Engineer: A tryptophan on a helix of our target, shikimate kinase, has binder side chains gathered around it.

The target sequence is: MTGLPPPDNTRRLLPSAAMDRIAIIGCGGSGKTVLARHLATTLGLPVTNLDTLYYDDDWNPTPMEKFAVAQRELVAADRWIIEGNYASTLPIRLARADTVVFLDLPALTCLWGIAQRRWRYRGGQHADGVYDRITWSFIKYVLGYRRSMRPRVNTLVAEFGRHLRYVRLTSRRQANRFLRQLDSST

The starting minibinder, 87 residues long, is: GVEPFLRLTDDQLRRVLAMSDEERFEHNRAAAGGDPRMAAFMQMLIHEAMRSKASDEELVDLLRFLLEAAVESARDAAADAAEESGQ

A model of the two together, with the target as the first chain:
């Protein structure tokens, strides 16, 4: 216990530590989907985006009880990556996860990422079908995310988390270093 | 440096909001470490909030948020540049 070096979020990926069940959370626009795909490729894990479970093909939300049931079935497997926020059901993922990656980038970086996607798809091509218009309502959502989601994540991770590897990434530099270290250790 | 942009009072932020578009752009560009694309993006978000009739308090909150994020972005860019040149 004593004598450990100061915490360094990027040094947790030692070869002896398992990463079989990974929950990824982060603000919209933070790049959590890209991070999830990278991890899936490097670690050979299946990845699920919770938005695909929550919304049907017409973008109608599923009742929260059915969403929770679908999540319980998903986490019962021994190997998975699940990316998405949905804090009310996060305990379901945390009960089974061995790793939590919180992509906690500055909120302007998240908004900037969405704006850059909008500019790339200005010719009307939207391969994933997501509309990225930045409205005042969405800006308010992003402003509120840091105030509400960060404390909730910290509380839930503390409640479940002495048996979890918790990786909090607060900059693109930290995220890139994490991925490089993971690539080199596998 | 960009540190003073983190300590503006609400009254100072209201004065920035009352600046002309050109003056506010230059103020925000300084906070972003000289990045004109970030400053233009900040201006776009402020204009969207104004167009949607955000209250004075909401605009002050938005500007404070944008300045904090711009300073963080400028610091990250400077750290990345130093790391690349040192390696």
């Amino acid at each position: 216990m004593t004598g450990l070096p100061p915490p360094d979020n990027t040094r947790r990926l030692l070869p002896s530590a398992a990463m079989d069940r990974i929950a990824i959370i982060g603000c919209g626009g933070s790049g959590k989907t890209v991070l999830a795909r990278h991890l899936a490729t490097t670690l050979g894990l299946p990845v699920t985006n919770l938005d695909t479970l929550y919304y049907d093909d017409d973008w109608n939300p599923t009742p929260m009880e059915k969403f929770a049931v679908a999540q319980r079935e998903l986490v019962a497997a021994d190997r998975w990556i699940i990316e998405g926020n949905y804090a009310s059901t996060l305990p379901i993922r945390l009960a089974r996860a061995d790793t939590v990656v919180f992509l906690d980038l500055p909120a302007l970086t998240c908004l900037w990422g969405i704006a850059q996607r909008r500019w790339r798809y200005r010719g009307g091509q939207h391969a994933d079908g997501v509309y990225d218009r930045i409205t005042w309502s969405f800006i308010k959502y992003v402003l509120g995310y840091r105030r509400s989601m960060r404390p909730r994540v910290n509380t839930l991770v503390a409640e479940f988390g002495r048996h979890l590897r918790y990786v909090r990434l607060t900059s693109r530099r930290q995220a890139n270093r994490f991925l490089r270290q993971l690539d080199s250790s596998t | 440096g960009v540190e003073p942009f983190l300590r503006l009072t609400d009254d100072q932020l209201r004065r920035v909001l009352a600046m002309s578009d050109e003056e506010r752009f230059e103020h925000n560009r300084a906070a972003a470490g000289g990045d004109p694309r970030m400053a233009a993006f900040m201006q776009m978000l402020i204009h969207e909030a104004m167009r949607s009739k955000a209250s004075d308090e909401e605009l002050v909150d938005l500007l404070r948020f944008l300045l904090e994020a711009a300073v963080e972005s400028a610091r990250d860019a400077a750290a990345d540049a130093a790391e690349e040149s040192g390696q």

How do they meet?

Analyst: That residue is Trp136. The binder's fourth and fifth helices cover it and a hydrophobic target patch including Leu108, Trp112, Ile139 and Leu143. All structures and effects here are computed from predicted interfaces, not measured.

Engineer: The start is our baseline. What about methionine in place of Glu58, which lies against the target's Trp136?

Analyst: Computed binding goes down. No reliable placement of the binder emerges, so contacts cannot explain why.

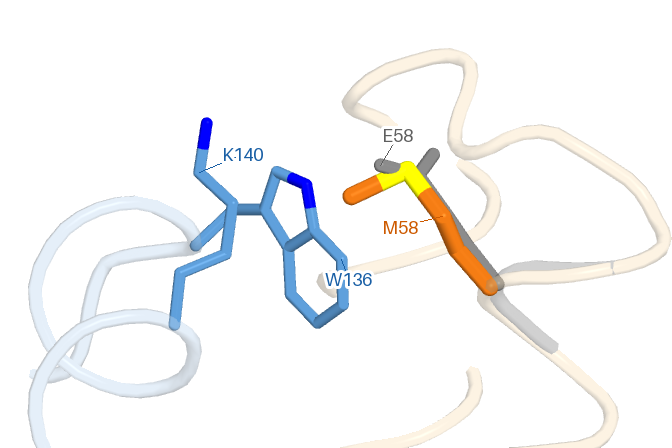
Methionine (orange) in place of Glu58 (gray), with target residues Trp136 and Lys140 (blue). Only one of the repeated predictions is pictured each time, with dashes for its possible hydrogen bonds; the text follows the consensus of the predictions, so the two can differ.

Engineer: And glutamine in place of Phe65, whose ring touches the target's Ala107, Leu108 and Leu143?

Analyst: Computed binding goes up sharply, making this the baseline. Gln65 still touches Leu108 and Leu143 and hydrogen-bonds to the Leu143 backbone, while binder Glu72 gains a salt bridge to target Arg173. A slimmer, polar side chain may fit better beside that backbone.

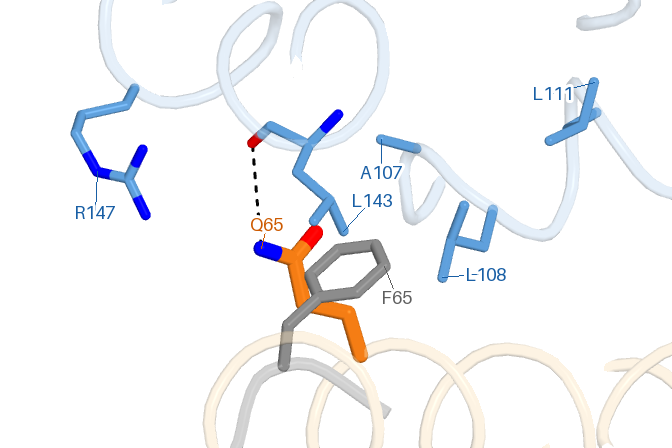
Glutamine in place of Phe65, with target Ala107, Leu108 and Leu143.

Engineer: Binder Ala54 sits in a loop against target Trp136. What does serine in its place do?

Analyst: It sends computed binding far down, and the binder's position becomes uncertain. A hydroxyl may be unwelcome against the ring.

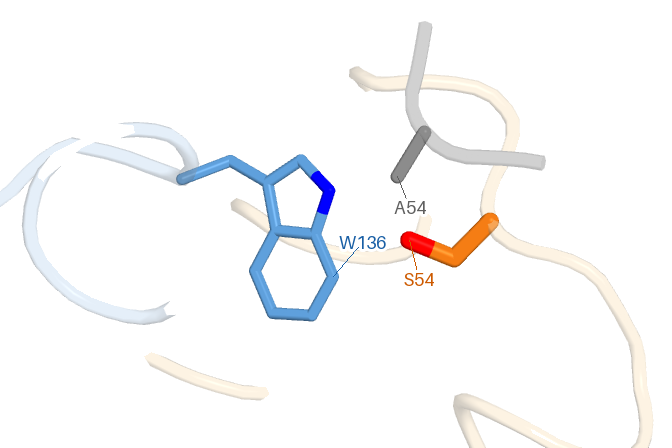
Serine in place of Ala54, with target Trp136.

Engineer: How about aspartate in place of Glu48? The glutamate touches the target's Thr135, Trp136 and Ile139 and hydrogen-bonds to the Trp136 backbone.

Analyst: Computed binding goes down. Asp48 only grazes that stretch and loses the hydrogen bond. The charge is unchanged, so reach probably matters.

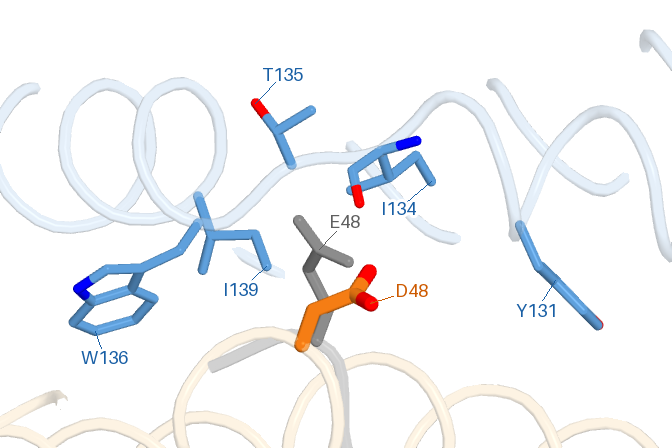
Aspartate in place of Glu48, with target Thr135, Trp136 and Ile139.

Engineer: And glutamine in place of Asp76, which touches target Arg172 and forms a salt bridge with Arg173?

Analyst: Computed binding holds about level, so the baseline stays. Gln76 hydrogen-bonds to the Arg173 backbone, perhaps offsetting the lost salt bridge.

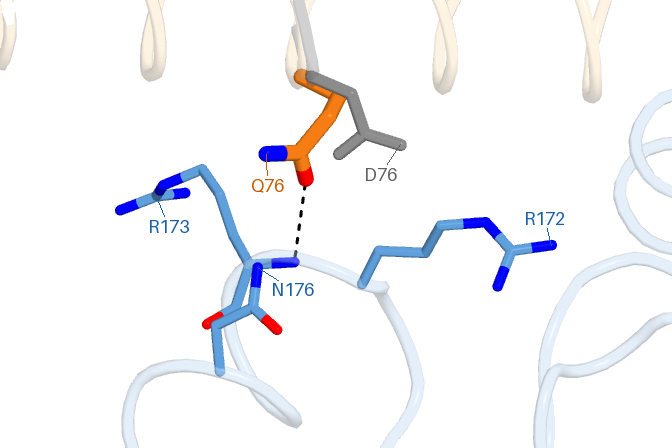
Glutamine in place of Asp76, with target Arg172 and Arg173.

Engineer: One trial combines tyrosine in place of Met44, phenylalanine in place of Ala49 and methionine in place of Ala69. On the target, the originals respectively graze Ile134, touch Trp136 and touch Leu108. What happens?

Analyst: Computed binding goes down. Tyr44 hydrogen-bonds to the target backbone at Tyr131 and Ile134, Phe49 adds target Ile139, and Met69 adds Thr109 and Trp112. But binder Glu48, Ala54 and Glu58 lose their packing against Trp136, suggesting the combined bulk displaces them.

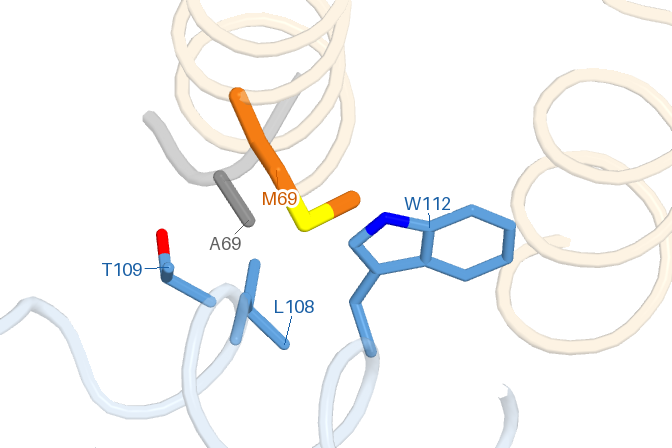
Methionine in place of Ala69, with target Leu108, Thr109 and Trp112.

Engineer: Next come valine in place of Met44, tyrosine in place of Glu68 and glutamate in place of Asp76. Met44 skims target Ile134, Glu68 skims Pro106 and Arg146, and Asp76 meets Arg172 and Arg173.

Analyst: Together they take computed binding steeply down. Val44 has no stable contact, Tyr68 touches Pro106 and Glu76 touches Arg172. The binder shifts and loses salt bridges to target Arg173 and Arg180, a plausible cost that cannot be assigned to one edit.

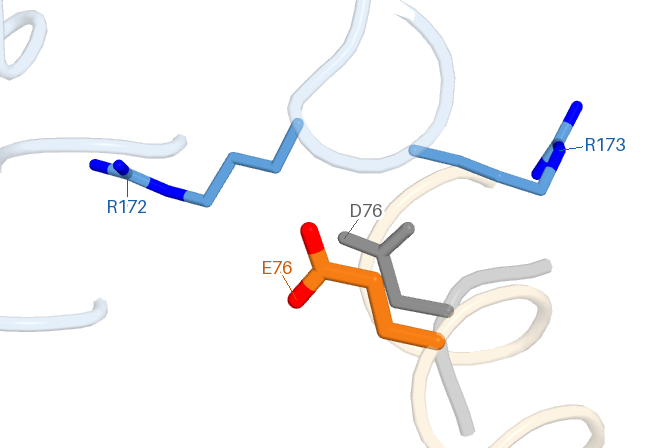
Glutamate in place of Asp76, with target Arg172 and Arg173.

Engineer: What about glycine in place of Ala69, which rests on target Leu108?

Analyst: Computed binding goes up, and the edit joins the baseline. Gly69 brushes target Pro106, Leu108 and Thr109. Binder Phe41 gains target Ile134, and the salt bridges to Arg173 pass from binder Glu72 and Asp76 to Asp80 and Glu83. Removing the methyl may let the helix settle differently.

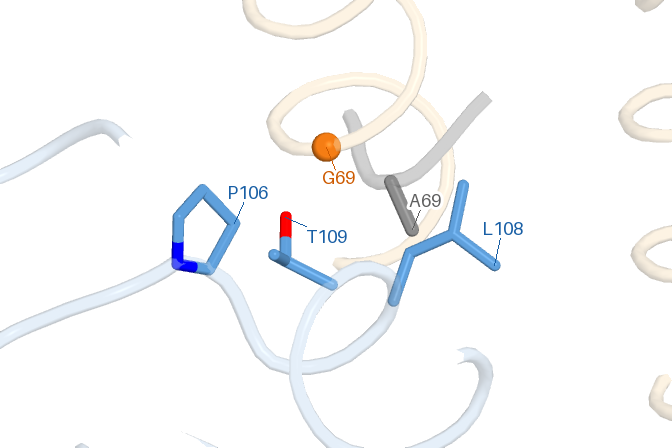
Glycine in place of Ala69, with target Pro106, Leu108 and Thr109.

Engineer: And threonine in place of Gln65, which touches target Leu143 and hydrogen-bonds to its backbone?

Analyst: There is little change in computed binding, and glutamine stays. Thr65 touches Leu143 without the hydrogen bond, so glutamine's advantage over phenylalanine probably owes more to shedding the ring.

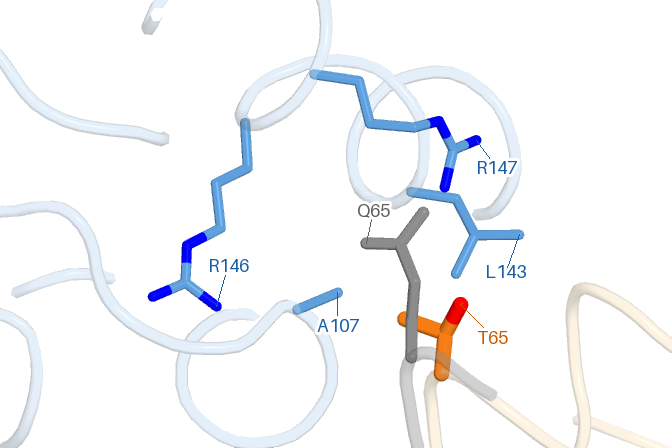
Threonine in place of Gln65, with target Leu143 and Arg146.

Engineer: Take serine in place of Glu48, valine in place of Ser52 and tryptophan in place of Glu68. Glu48 and Ser52 both contact target Trp136, and Glu68 forms a salt bridge with target Arg146.

Analyst: Computed binding goes down a long way. No dependable arrangement is predicted. Losing Glu48's reach would fit the aspartate result, but any of these edits could contribute.

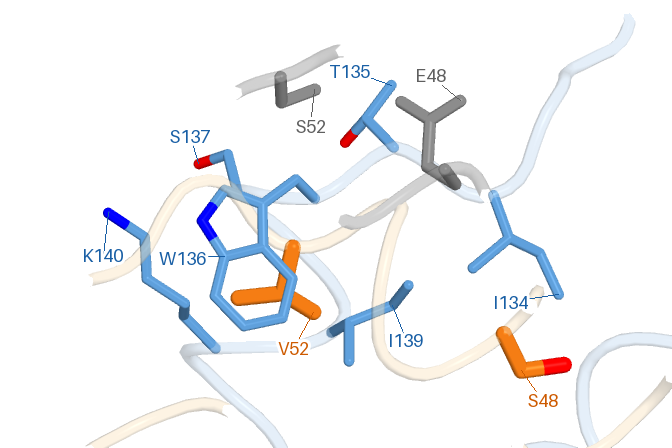
Serine in place of Glu48 and valine in place of Ser52, overlaid on the baseline's pose, with target Thr135, Trp136 and Ile139.

Engineer: What of valine in place of Leu45, arginine in place of Ala70 and glutamate in place of Asp76? On the target, Leu45 touches Ile139, Ala70 grazes Leu108, and Asp76 hydrogen-bonds to the Arg173 backbone.

Analyst: This set brings computed binding down. Val45 keeps Ile139, Arg70 lies against Leu108, and Glu76 makes a salt bridge to Arg173 and a hydrogen bond to target Ser171. Those contacts don't explain the decline.

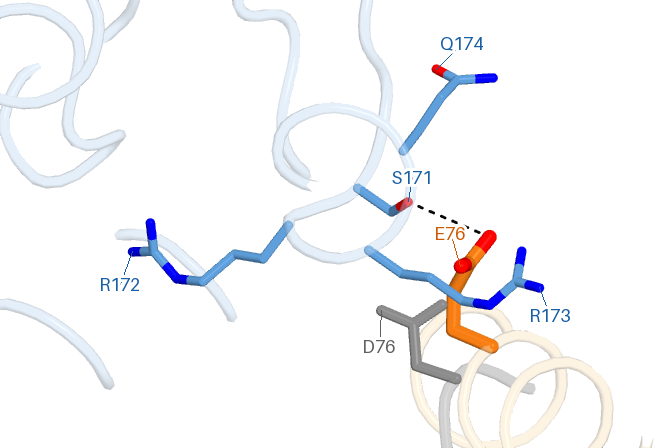
Glutamate in place of Asp76, with target Ser171 and Arg173.

Engineer: And glutamine in place of Asn28, on the binder's third helix, with no lasting target contact?

Analyst: Computed binding is essentially unchanged, and the baseline stands. Gln28 also stays clear of the target, which is probably why.

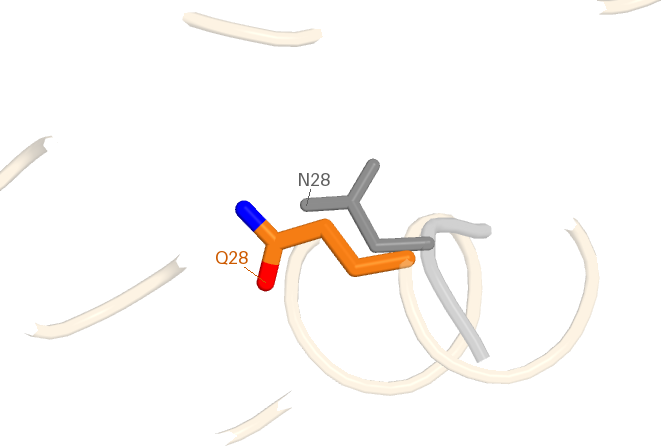
Glutamine in place of Asn28, with no target residue near enough to draw.

Engineer: Another trial has serine in place of His47, arginine in place of Met50 and valine in place of Glu72. Only Glu72 consistently touches the target, at Pro106.

Analyst: Here computed binding goes up, and all three enter the baseline. Val72 touches target Pro106 and Ser171, while Ser47 and Arg50 make no stable contact. A nonpolar side chain may suit the proline, though valine's share isn't isolated.

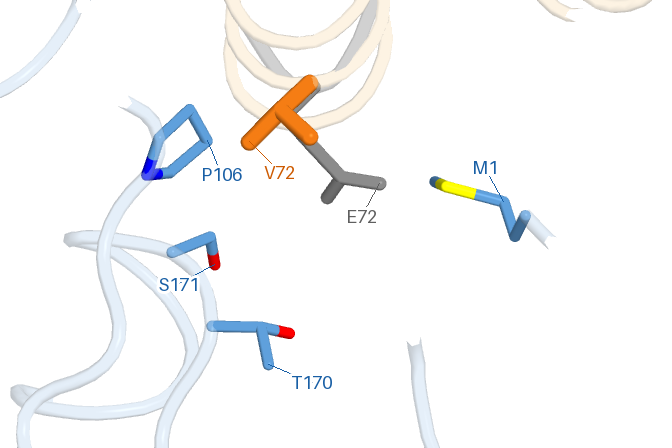
Valine in place of Glu72, with target Pro106 and Ser171.

Engineer: What about proline in place of Ala70, which lightly touches target Leu108?

Analyst: Computed binding goes down heavily. Pro70 still grazes Leu108, but binder Val72 loses target Ser171, and Asp76 and Ala79 lose contacts with Arg173. Proline lacks the backbone hydrogen a helix needs, so it likely distorts this stretch.

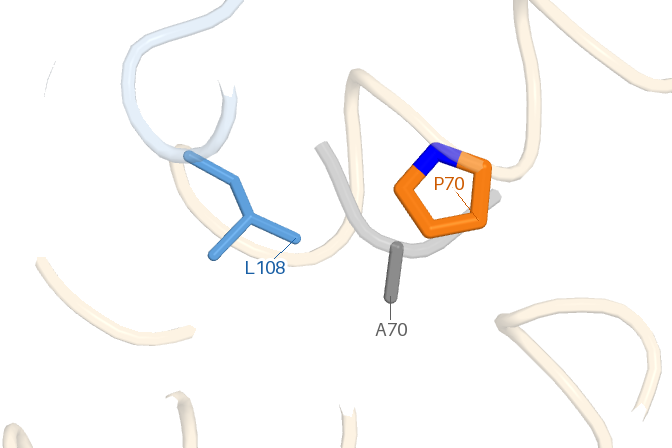
Proline in place of Ala70, with target Leu108.

Engineer: And alanine in place of Leu45, which sits against target Ile139?

Analyst: Computed binding hardly moves, so leucine stays. Ala45 only brushes Ile139, suggesting that close packing here adds little.

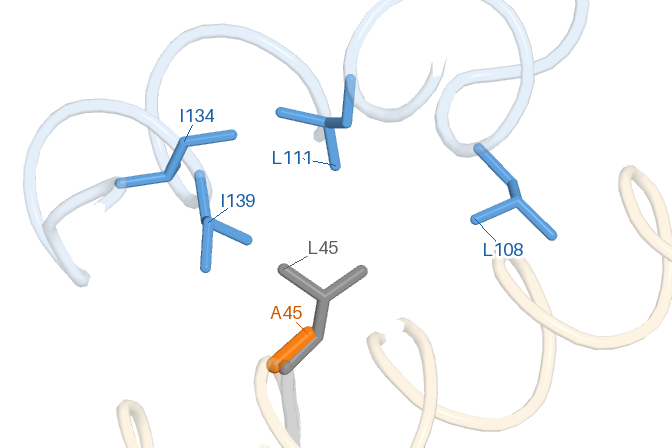
Alanine in place of Leu45, with target Leu111, Ile134 and Ile139.

Engineer: Which design ranks best overall?

Analyst: The one carrying Ser47, Arg50, Gln65, Gly69 and Val72, whose computed binding is far above the start's. Its sequence is: GVEPFLRLTDDQLRRVLAMSDEERFEHNRAAAGGDPRMAAFMQMLISEARRSKASDEELVDLLRQLLEGAVVSARDAAADAAEESGQ

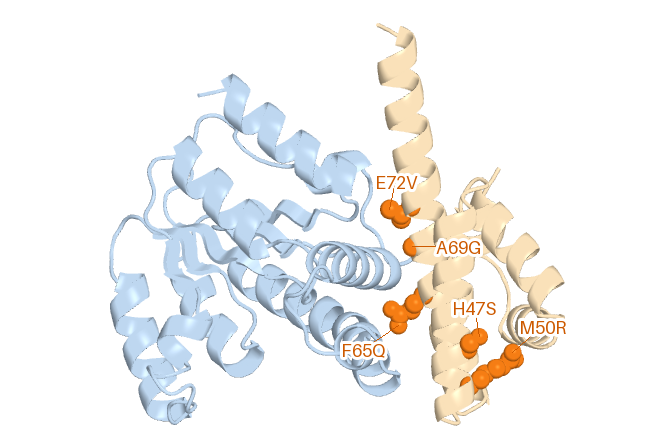
The whole complex, with the target pale blue, the binder pale orange and side chains differing from the start as orange spheres.

Engineer: So what does this target want from a binder?

Analyst: The predictions favor a close fit around target Trp136, with a glutamate at binder position 48 long enough to reach the backbone, alanine at 54 and glutamate at 58. Binder Met38 and Phe41 cover the patch around target Leu108 and Trp112, though no trial varies them.

Along the binder's fifth helix, they favor glutamine or threonine over phenylalanine at 65, glycine at 69 and possibly valine at 72. Acidic side chains at 61, 68, 80 and 83 pair with target arginines in the best model. Position 45 tolerates alanine, and 76 tolerates glutamine.

They disfavor shortening Glu48, adding a hydroxyl at 54 and putting proline at 70. Adding bulk at 44, 49 and 69 together also fares poorly, probably because the new contacts come at the expense of those around the target's Trp136.